The target is a bacterial polymerase beta nucleotidyltransferase domain-containing protein, possibly just one domain of it: MGAVDTAIENRARAAVKVLSRFGAVRAAYLFGSHVEGAPDEWSDIDVAVFMEGIEEWDIHQHVAAMALVMAKVGSDVETHLFPVSSLDNPPRASFAQYILRHGIRIFEQQ

The starting binder is a nanobody (VHH): QVQLQESGGGLVQAGGSLRLSCAASGNRVLFILLGWYRQAPGKEREFVAAITSSGRTYYADSVKGRFTISRDNAKNTVYLQMNSLKPEDTAVYYCASLPLEYWGQGTQVTVSS

Predicted structure:
Amino acid sequence: MGAVDTAIENRARAAVKVLSRFGAVRAAYLFGSHVEGAPDEWSDIDVAVFMEGIEEWDIHQHVAAMALVMAKVGSDVETHLFPVSSLDNPPRASFAQYILRHGIRIFEQQ
Amino acid sequence: QVQLQESGGGLVQAGGSLRLSCAASGNRVLFILLGWYRQAPGKEREFVAAITSSGRTYYADSVKGRFTISRDNAKNTVYLQMNSLKPEDTAVYYCASLPLEYWGQGTQVTVSS
């Protein structure tokens, strides 16, 4: 419960809120040093965001989403957009499965 | 369009080292999270290592401490330094844009005893 700073979680959720302008977010997971270790003050915030329909996005949509997160939330928050199929049926031994096993869920669609 | 081209594979004795390279071309937003997968004969493809645009790295347990992923953002190139190689590391290694799983053609690594 207290493994991750509330401020870090709030910033990750702010990134999810920005991304929700581009499509439905099914779930989001925080991963990396803020979850797996003792982060220093220079650690980036890594957020995996599982979004509906991103397989159909063109490159322009990907660029726009990433740029807006950086502008609205900060450049130290990196969001990584995964298809919902990776959430529902993660390929065995995939990086998505690694995230689902080692990360902390910070958002789930109701 | 995105293209990922691996190089540096080959035959090496157990305990040896190899350095793989992956040249990435296309829109740089697709290179935020790059990495390596591998597939041994008769097995499913598995995650090996990943690196973010800011340089944060992640490794599968089976390679942690032996493999090092790095990147040169100016060249859009990702590297995998593989040390202390074991016969079980024998596989085709694929460079990938991990969230969207765009894949290269693969490069063969064979580790003999």
């Amino acid at each position: 419960m207290g493994a991750v700073d509330t401020a870090i979680e709030n910033r990750a959720r702010a990134a999810v809120k920005v991304l929700s302008r581009f499509g439905a977010v099914r779930a989001a997971y925080l991963f990396g040093s803020h979850v797996e270790g003792a982060p220093d003050e220079w650690s980036d915030i890594d957020v995996a965001v599982f979004m509906e329909g991103i397989e159909e996005w063109d490159i322009h949509q990907h660029v726009a989403a990433m740029a807006l997160v950086m502008a609205k939330v900060g450049s130290d928050v990196e969001t990584h957009l995964f298809p919902v199929s990776s959430l529902d049926n993660p390929p065995r031994a995939s990086f998505a499965q690694y995230i689902l096993r080692h990360g902390i869920r910070i958002f789930e669609q109701q | 369009q995105v293209q990922l081209q691996e190089s540096g594979g080959g035959l090496v004795q157990a305990g040896g080292s190899l350095r793989l390279s992956c040249a990435a071309s296309g829109n740089r937003v697709l290179f935020i999270l790059l990495g390596w997968y591998r597939q041994a004969p008769g097995k499913e493809r598995e995650f090996v290592a990943a690196i973010t645009s800011s340089g944060r790295t992640y490794y599968a347990d089976s390679v942690k401490g032996r493999f090092t992923i790095s990147r040169d953002n100016a060249k859009n190139t990702v590297y995998l330094q593989m040390n202390s190689l074991k016969p079980e590391d024998t596989a085709v290694y694929y460079c990938a844009s991990l969230p969207l799983e765009y894949w290269g053609q693969g490069t063969q690594v064979t580790v003999s005893s």

The site centres on target strands bearing Asp46 and Glu78 through Pro83. Around them lie a helical surface with Ile59, His62, Val63 and Met66, loops carrying Phe31, Gly32, Asp44 and Arg92 through Ser94, and the aromatic pair Phe95 and Tyr98. Every structure and binding effect described here is predicted by computation, not measured.

In the starting model, the nanobody's CDR1 lies against the helical surface, CDR2 meets the acidic residues, and CDR3 reaches Leu81 and Phe82. Framework residues cover the stretch from target Arg92 to Tyr98. Numbering runs sequentially along each chain rather than following an antibody scheme. Each variant is compared with the parent sequence, meaning the best design up to that point.

With p.Ile32Gln + p.Thr52Lys, predicted binding is reduced. In the parent sequence, Ile32 of CDR1 rests on target Met66, while Thr52 of CDR2 only grazes target Asp46, Glu78 and His80. Lysine might seem a natural partner for those acids, but the variant has no reliable modelled pose. The long side chain may not fit, though the two edits cannot be separated.

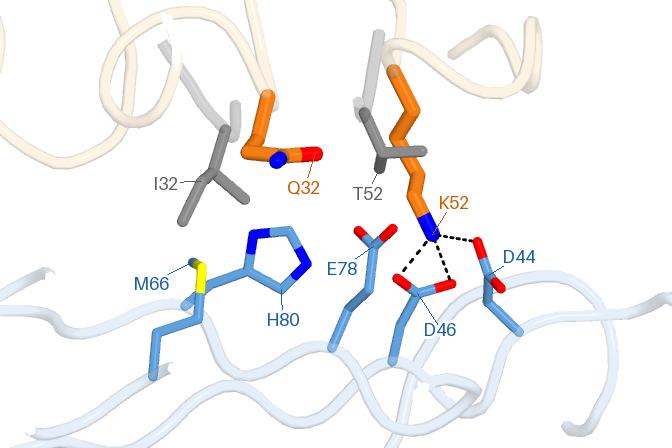
Close-up of p.Ile32Gln + p.Thr52Lys with target Asp44, Asp46, Met66, Glu78 and His80, showing old side chains in gray, new ones in orange and target residues in blue. These views use one predicted model apiece and draw its polar contacts as dashes; the description keeps to bonds found in a majority of the models.

The variant p.Ser53Phe + p.Leu98Phe is expected to be a weaker binder. Ser53 in CDR2 normally hydrogen-bonds to target Glu78, and Leu98 in CDR3 leans on target Phe95. Phenylalanine cannot make that hydrogen bond and needs more room at both positions. Either could matter, and the new rings cannot be placed with confidence.

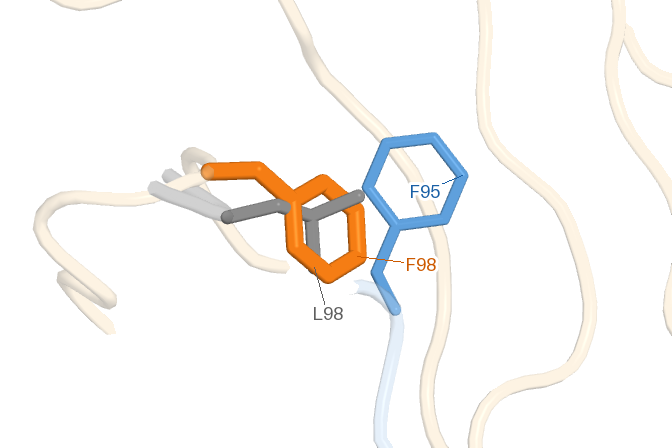
The p.Leu98Phe edit beside target Phe95.

For p.Leu33Asn, predicted binding is greatly reduced. Leu33 of CDR1 sits against the rings of target His80 and Phe95, and no convincing complex emerges once it is replaced. Asparagine is close to leucine in size but polar, which suggests that these rings need a nonpolar partner.

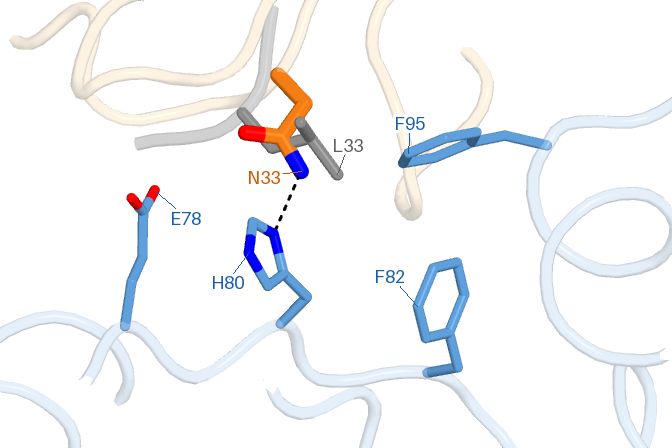
The p.Leu33Asn edit with target Glu78, His80, Phe82 and Phe95.

Combining p.Leu33Thr + p.Pro99Ser gives what is expected to be a much weaker binder. Besides shortening the side chain that meets target His80 and Phe95, this removes the CDR3 proline lying on target Leu81 and Phe82. The pose becomes uncertain. Lost nonpolar packing at binder position 33 would fit the asparagine result, but the serine may contribute.

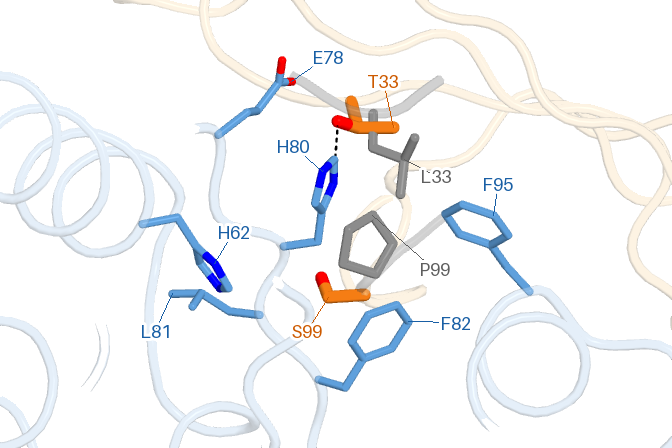
The p.Leu33Thr + p.Pro99Ser edits among target His62, Glu78, His80, Leu81, Phe82 and Phe95.

Predicted binding is sharply reduced by p.Val29Ile + p.Thr52Tyr. Val29 of CDR1 nestles against target His62, Val63 and Met66, whereas binder Thr52 hardly touches its neighbours. Both replacements add volume, the tyrosine far more. Crowding is a plausible cause, but without a dependable pose it cannot be assigned to either position.

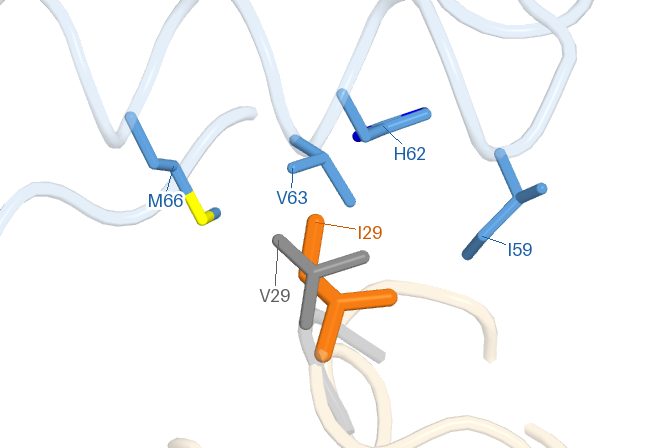
The p.Val29Ile edit with target Ile59, His62, Val63 and Met66.

The single edit p.Tyr58Lys is expected to make a far weaker binder. Tyr58 of CDR2 fits against target Phe31, Gly32, Phe95 and Tyr98 and hydrogen-bonds to target Asp46. Lysine could in principle pair with the aspartate, yet the model finds no settled arrangement. A flexible, charged side chain probably suits this largely aromatic patch poorly.

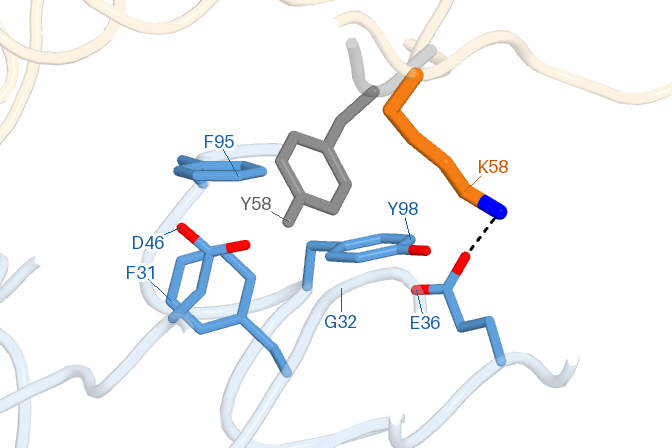
The p.Tyr58Lys edit with target Phe31, Gly32, Glu36, Asp46, Phe95 and Tyr98.

With p.Leu100Phe, predicted binding is reduced. Leu100 in CDR3 contacts target His62 in the parent sequence. An aromatic ring can stack on histidine, but no trustworthy pose supports that here, and the larger, stiffer side chain may be hard to accommodate.

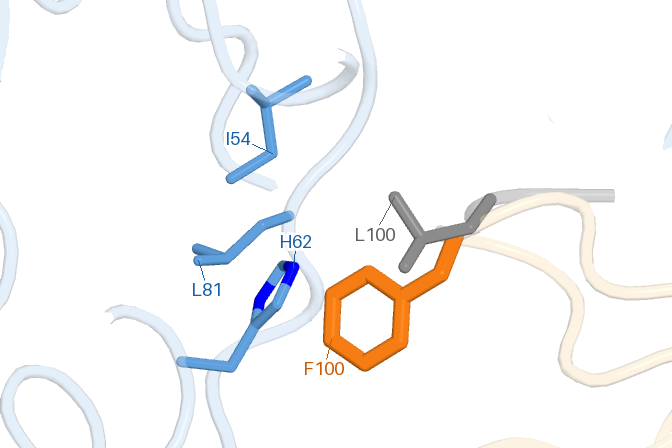
The p.Leu100Phe edit near target Ile54, His62 and Leu81.

The edit p.Ile32Val leaves predicted binding essentially unchanged. Isoleucine touches target Met66, while the shorter valine touches target Glu78 instead. This CDR1 position apparently tolerates trading one contact for another. With no clear gain, the parent sequence keeps isoleucine.

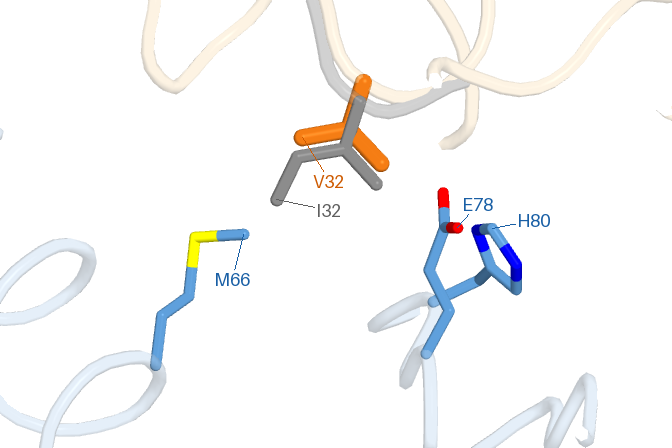
The p.Ile32Val edit with target Met66, Glu78 and His80.

Introducing p.Thr52His leaves predicted binding greatly reduced. The binder's threonine makes only marginal contact with target Asp46, Glu78 and His80, yet histidine alone is enough to leave the complex without a credible pose. Together with the lysine and tyrosine variants, this suggests there is little room here. A residue with few contacts does not necessarily have free space around it.

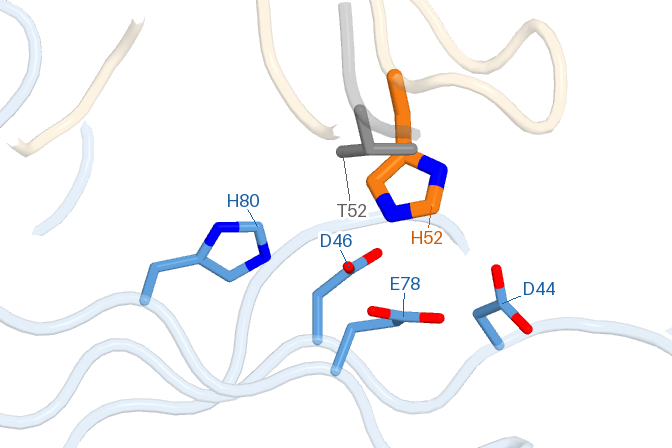
The p.Thr52His edit with target Asp44, Asp46, Glu78 and His80.

The variant p.Leu30Tyr is expected to be a stronger binder. Like the leucine, the new CDR1 tyrosine lies on target Ile59, and elsewhere binder Leu100 gains contact with target Pro83. The broader ring may cover the helical surface better, although so small a change in contacts explains little. Tyr30 joins the parent sequence.

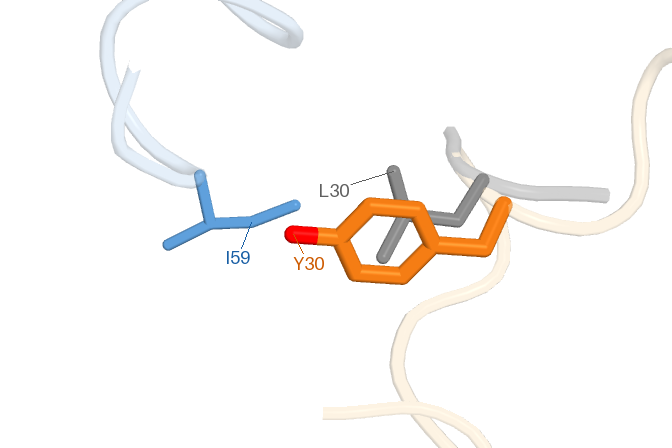
The p.Leu30Tyr edit beside target Ile59.

With p.Pro99Asn, predicted binding is improved. In the current parent sequence, the proline lies against target His80, Leu81 and Phe82. Asparagine keeps the Phe82 contact and hydrogen-bonds to the Leu81 backbone, plausibly satisfying an exposed polar group on the strand in a way proline does not.

The rest of the interface adjusts too. Binder Leu33 reaches target Phe82 and binder Ser54 gains a hydrogen bond to target Glu78, while binder Tyr30 and Leu100 lose touch with target Ile59 and Pro83, respectively. Asn99 is carried forward.

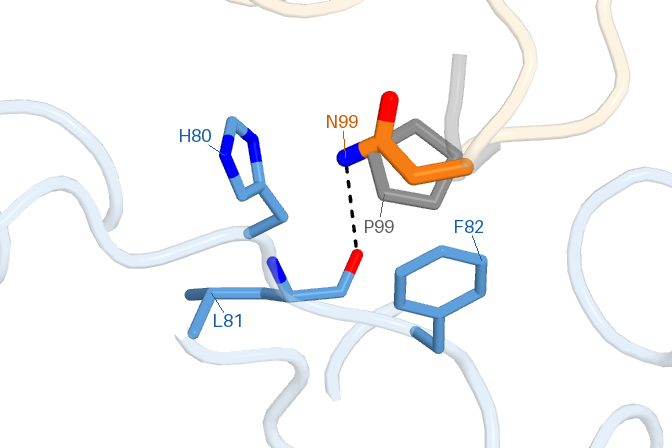
The p.Pro99Asn edit with target His80, Leu81 and Phe82.

For p.Tyr58Val, predicted binding is about unchanged. Valine still meets target Phe31, Phe95 and Tyr98, but gives up the Gly32 contact and the Asp46 hydrogen bond, and binder Asn27 parts from target Ile59. Set beside the lysine result, this implies that nonpolar packing matters more here than the tyrosine hydroxyl. The parent sequence retains Tyr58.

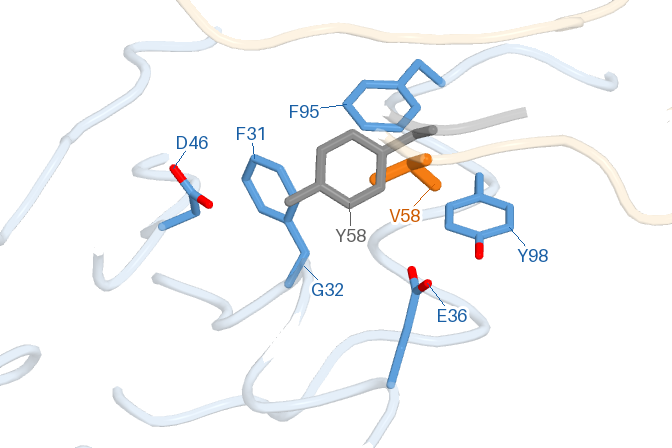
The p.Tyr58Val edit among target Phe31, Gly32, Glu36, Asp46, Phe95 and Tyr98.

The pair p.Leu33Thr + p.Asn99Trp is expected to yield a much weaker binder. It replaces the leucine now touching target His80, Phe82 and Phe95, along with the asparagine bonded to the target's Leu81 backbone. No well-defined complex results. Reduced packing by threonine and the bulk of tryptophan are both reasonable suspects.

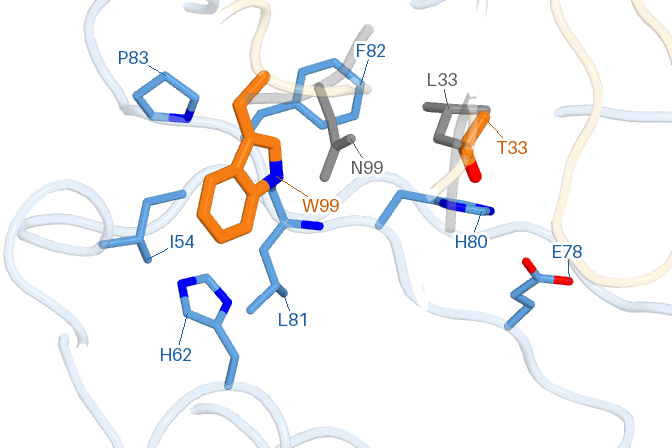
The p.Leu33Thr + p.Asn99Trp variant laid onto the earlier design's pose, with target Ile54, His62, Glu78 and His80 through Pro83.

Predicted binding is strongly reduced with p.Leu33Tyr + p.Tyr58Val. Both original side chains converge on target Phe95, and the variant cannot be positioned reliably. Since the valine alone is tolerated in this same parent sequence, suspicion falls on Tyr33, by itself or in combination. It may be too large for the space among target His80, Phe82 and Phe95.

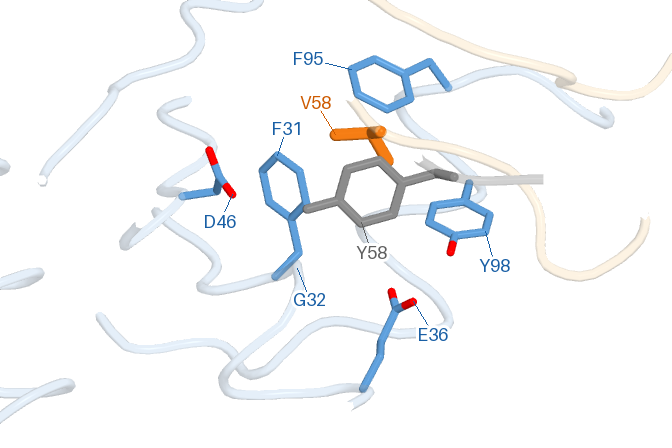
The p.Tyr58Val edit with target Phe31, Gly32, Glu36, Asp46, Phe95 and Tyr98.

A weaker binder is expected from p.Val29Ser. Serine keeps the contact that valine now makes with target His62, but binder Tyr58 loses its contact with target Tyr98. The smaller, polar side chain probably covers the helix less well and may let the nanobody shift.

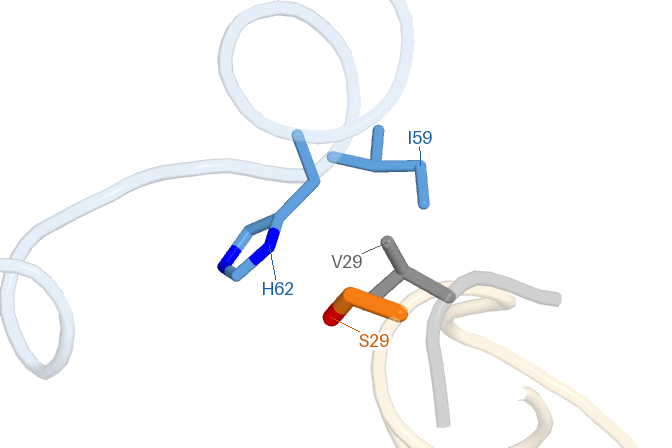
The p.Val29Ser edit near target Ile59 and His62.

With p.Leu100Val, predicted binding is reduced. In this parent sequence the leucine only brushes target Ile54, His62 and Leu81, and valine retains just a faint contact with Leu81. Such light contacts are a thin explanation, but with phenylalanine also disfavored, leucine's length and shape seem to suit the position.

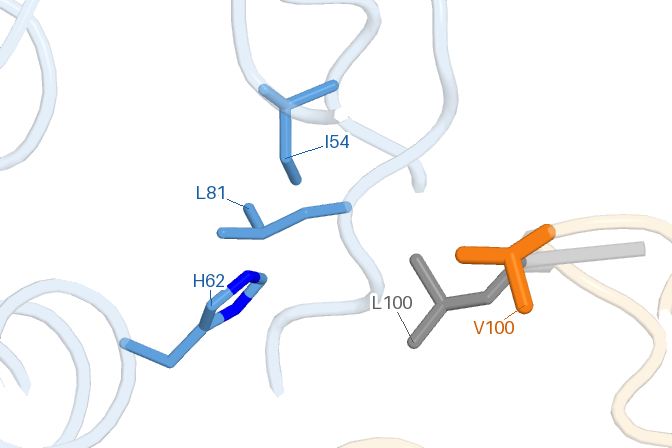
The p.Leu100Val edit with target Ile54, His62 and Leu81.

For p.Ile32Arg + p.Arg56Ser, predicted binding is greatly improved. Arg32 preserves the isoleucine's contact with target Met66 and adds a hydrogen bond to the target's Thr79 backbone, a combination suited to a long side chain with a polar tip. Binder Val29 regains target Val63, and binder Tyr30 returns to target Ile59, now also hydrogen-bonding to its backbone.

In CDR2, Arg56 gives up a salt bridge to target Asp46, a hydrogen bond to target Ser33, and packing and backbone bonding with target Asp44. The serine scarcely reaches Asp46. Those interactions are evidently dispensable in this combination, and CDR1 may be seating better, but neither edit can be credited alone. Both enter the parent sequence.

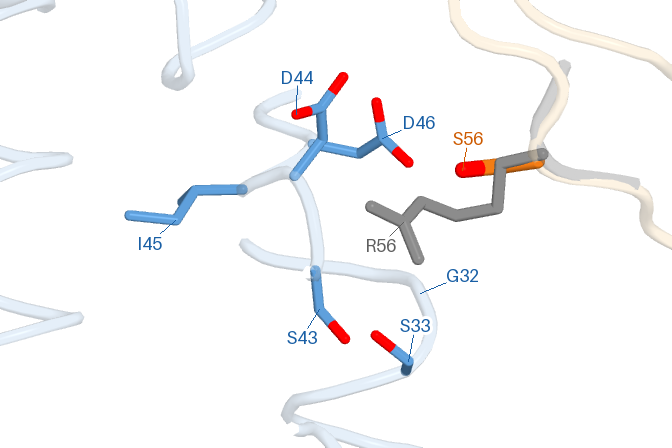
The p.Arg56Ser edit with target Gly32, Ser33 and Ser43 through Asp46.

Predicted binding is effectively unchanged by p.Leu98Met. Methionine rests on target Phe95 just as leucine does, so a flexible nonpolar side chain of similar size appears to serve equally well. Leu98 stays in the parent sequence.

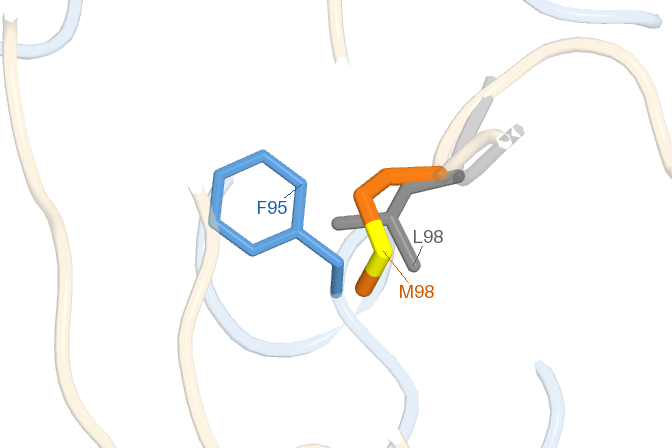
The p.Leu98Met edit beside target Phe95.

The variant p.Ala50Tyr + p.Ser53Asp is expected to be a weaker binder. In CDR2, Tyr50 keeps alanine's contact with target Phe95, reaches target Phe31, and hydrogen-bonds to target Glu36 and the Gly32 backbone. Binder Leu33 also gains Phe31, but binder Tyr58 exchanges it for Glu36, and framework Phe47 loses its packing against target Ser94 and Tyr98.

Asp53 retains a backbone hydrogen bond to target Glu78, but loses the serine's side-chain bond and puts a negative charge beside that glutamate. Repulsion, disturbed framework packing or both may outweigh the new contacts, and neither edit is kept.

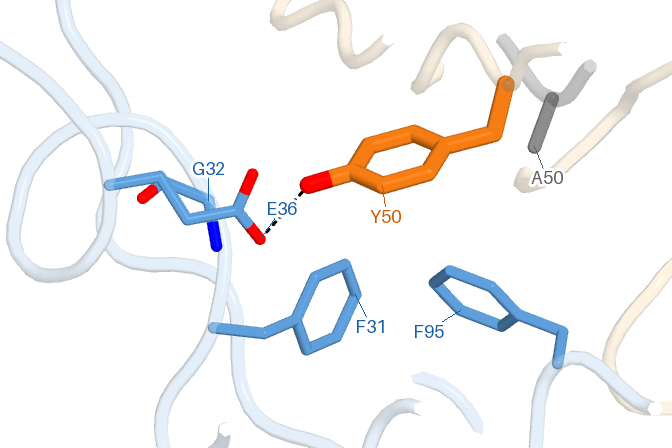
The p.Ala50Tyr edit with target Phe31, Gly32, Glu36 and Phe95.

The best design overall carries p.Leu30Tyr + p.Ile32Arg + p.Arg56Ser + p.Pro99Asn. It has a confidently modelled interface and is expected to be a much stronger binder than the starting nanobody.

Its sequence is: QVQLQESGGGLVQAGGSLRLSCAASGNRVYFRLLGWYRQAPGKEREFVAAITSSGSTYYADSVKGRFTISRDNAKNTVYLQMNSLKPEDTAVYYCASLNLEYWGQGTQVTVSS

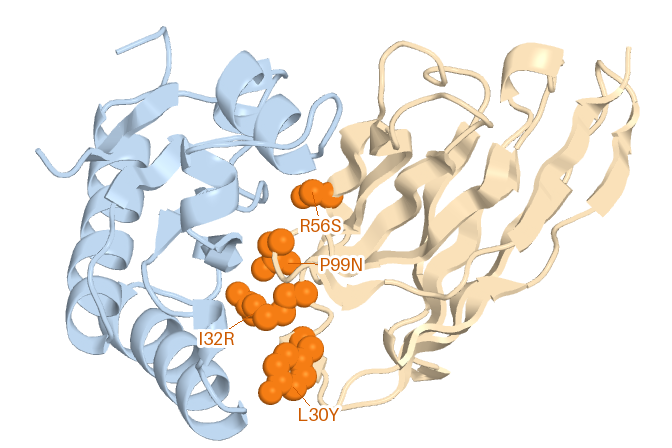
The whole final complex, with the target in pale blue, the binder in pale orange and the side chains that differ from the start as orange spheres.

The predictions favor a binder that surrounds target Phe95 and its neighbouring rings with well-fitted nonpolar side chains. Binder position 33 does best with leucine, position 58 accepts tyrosine or valine, and position 98 accepts leucine or methionine. Framework Tyr37 and Phe47 add packing and hydrogen bonds to the target backbone, and framework Glu44 pairs with target Arg92, although none of these is tested by an edit.

Along the target helix, the models prefer binder Val29, Tyr30 and Leu100. They also favor polar groups that reach the target's strand backbone: Asn99 to Leu81 and, in combination with Ser56, Arg32 to Thr79. Facing target Asp44 and Glu78, the best design keeps small hydroxyl-bearing residues at binder positions 52 through 54.

The changes to avoid, on these predictions, are added bulk at binder position 52, polar or oversized replacements at 33, lysine at 58, serine at 29, and phenylalanine or valine at 100. An acid at 53 next to target Glu78 is also suspect, though that evidence comes from a paired edit.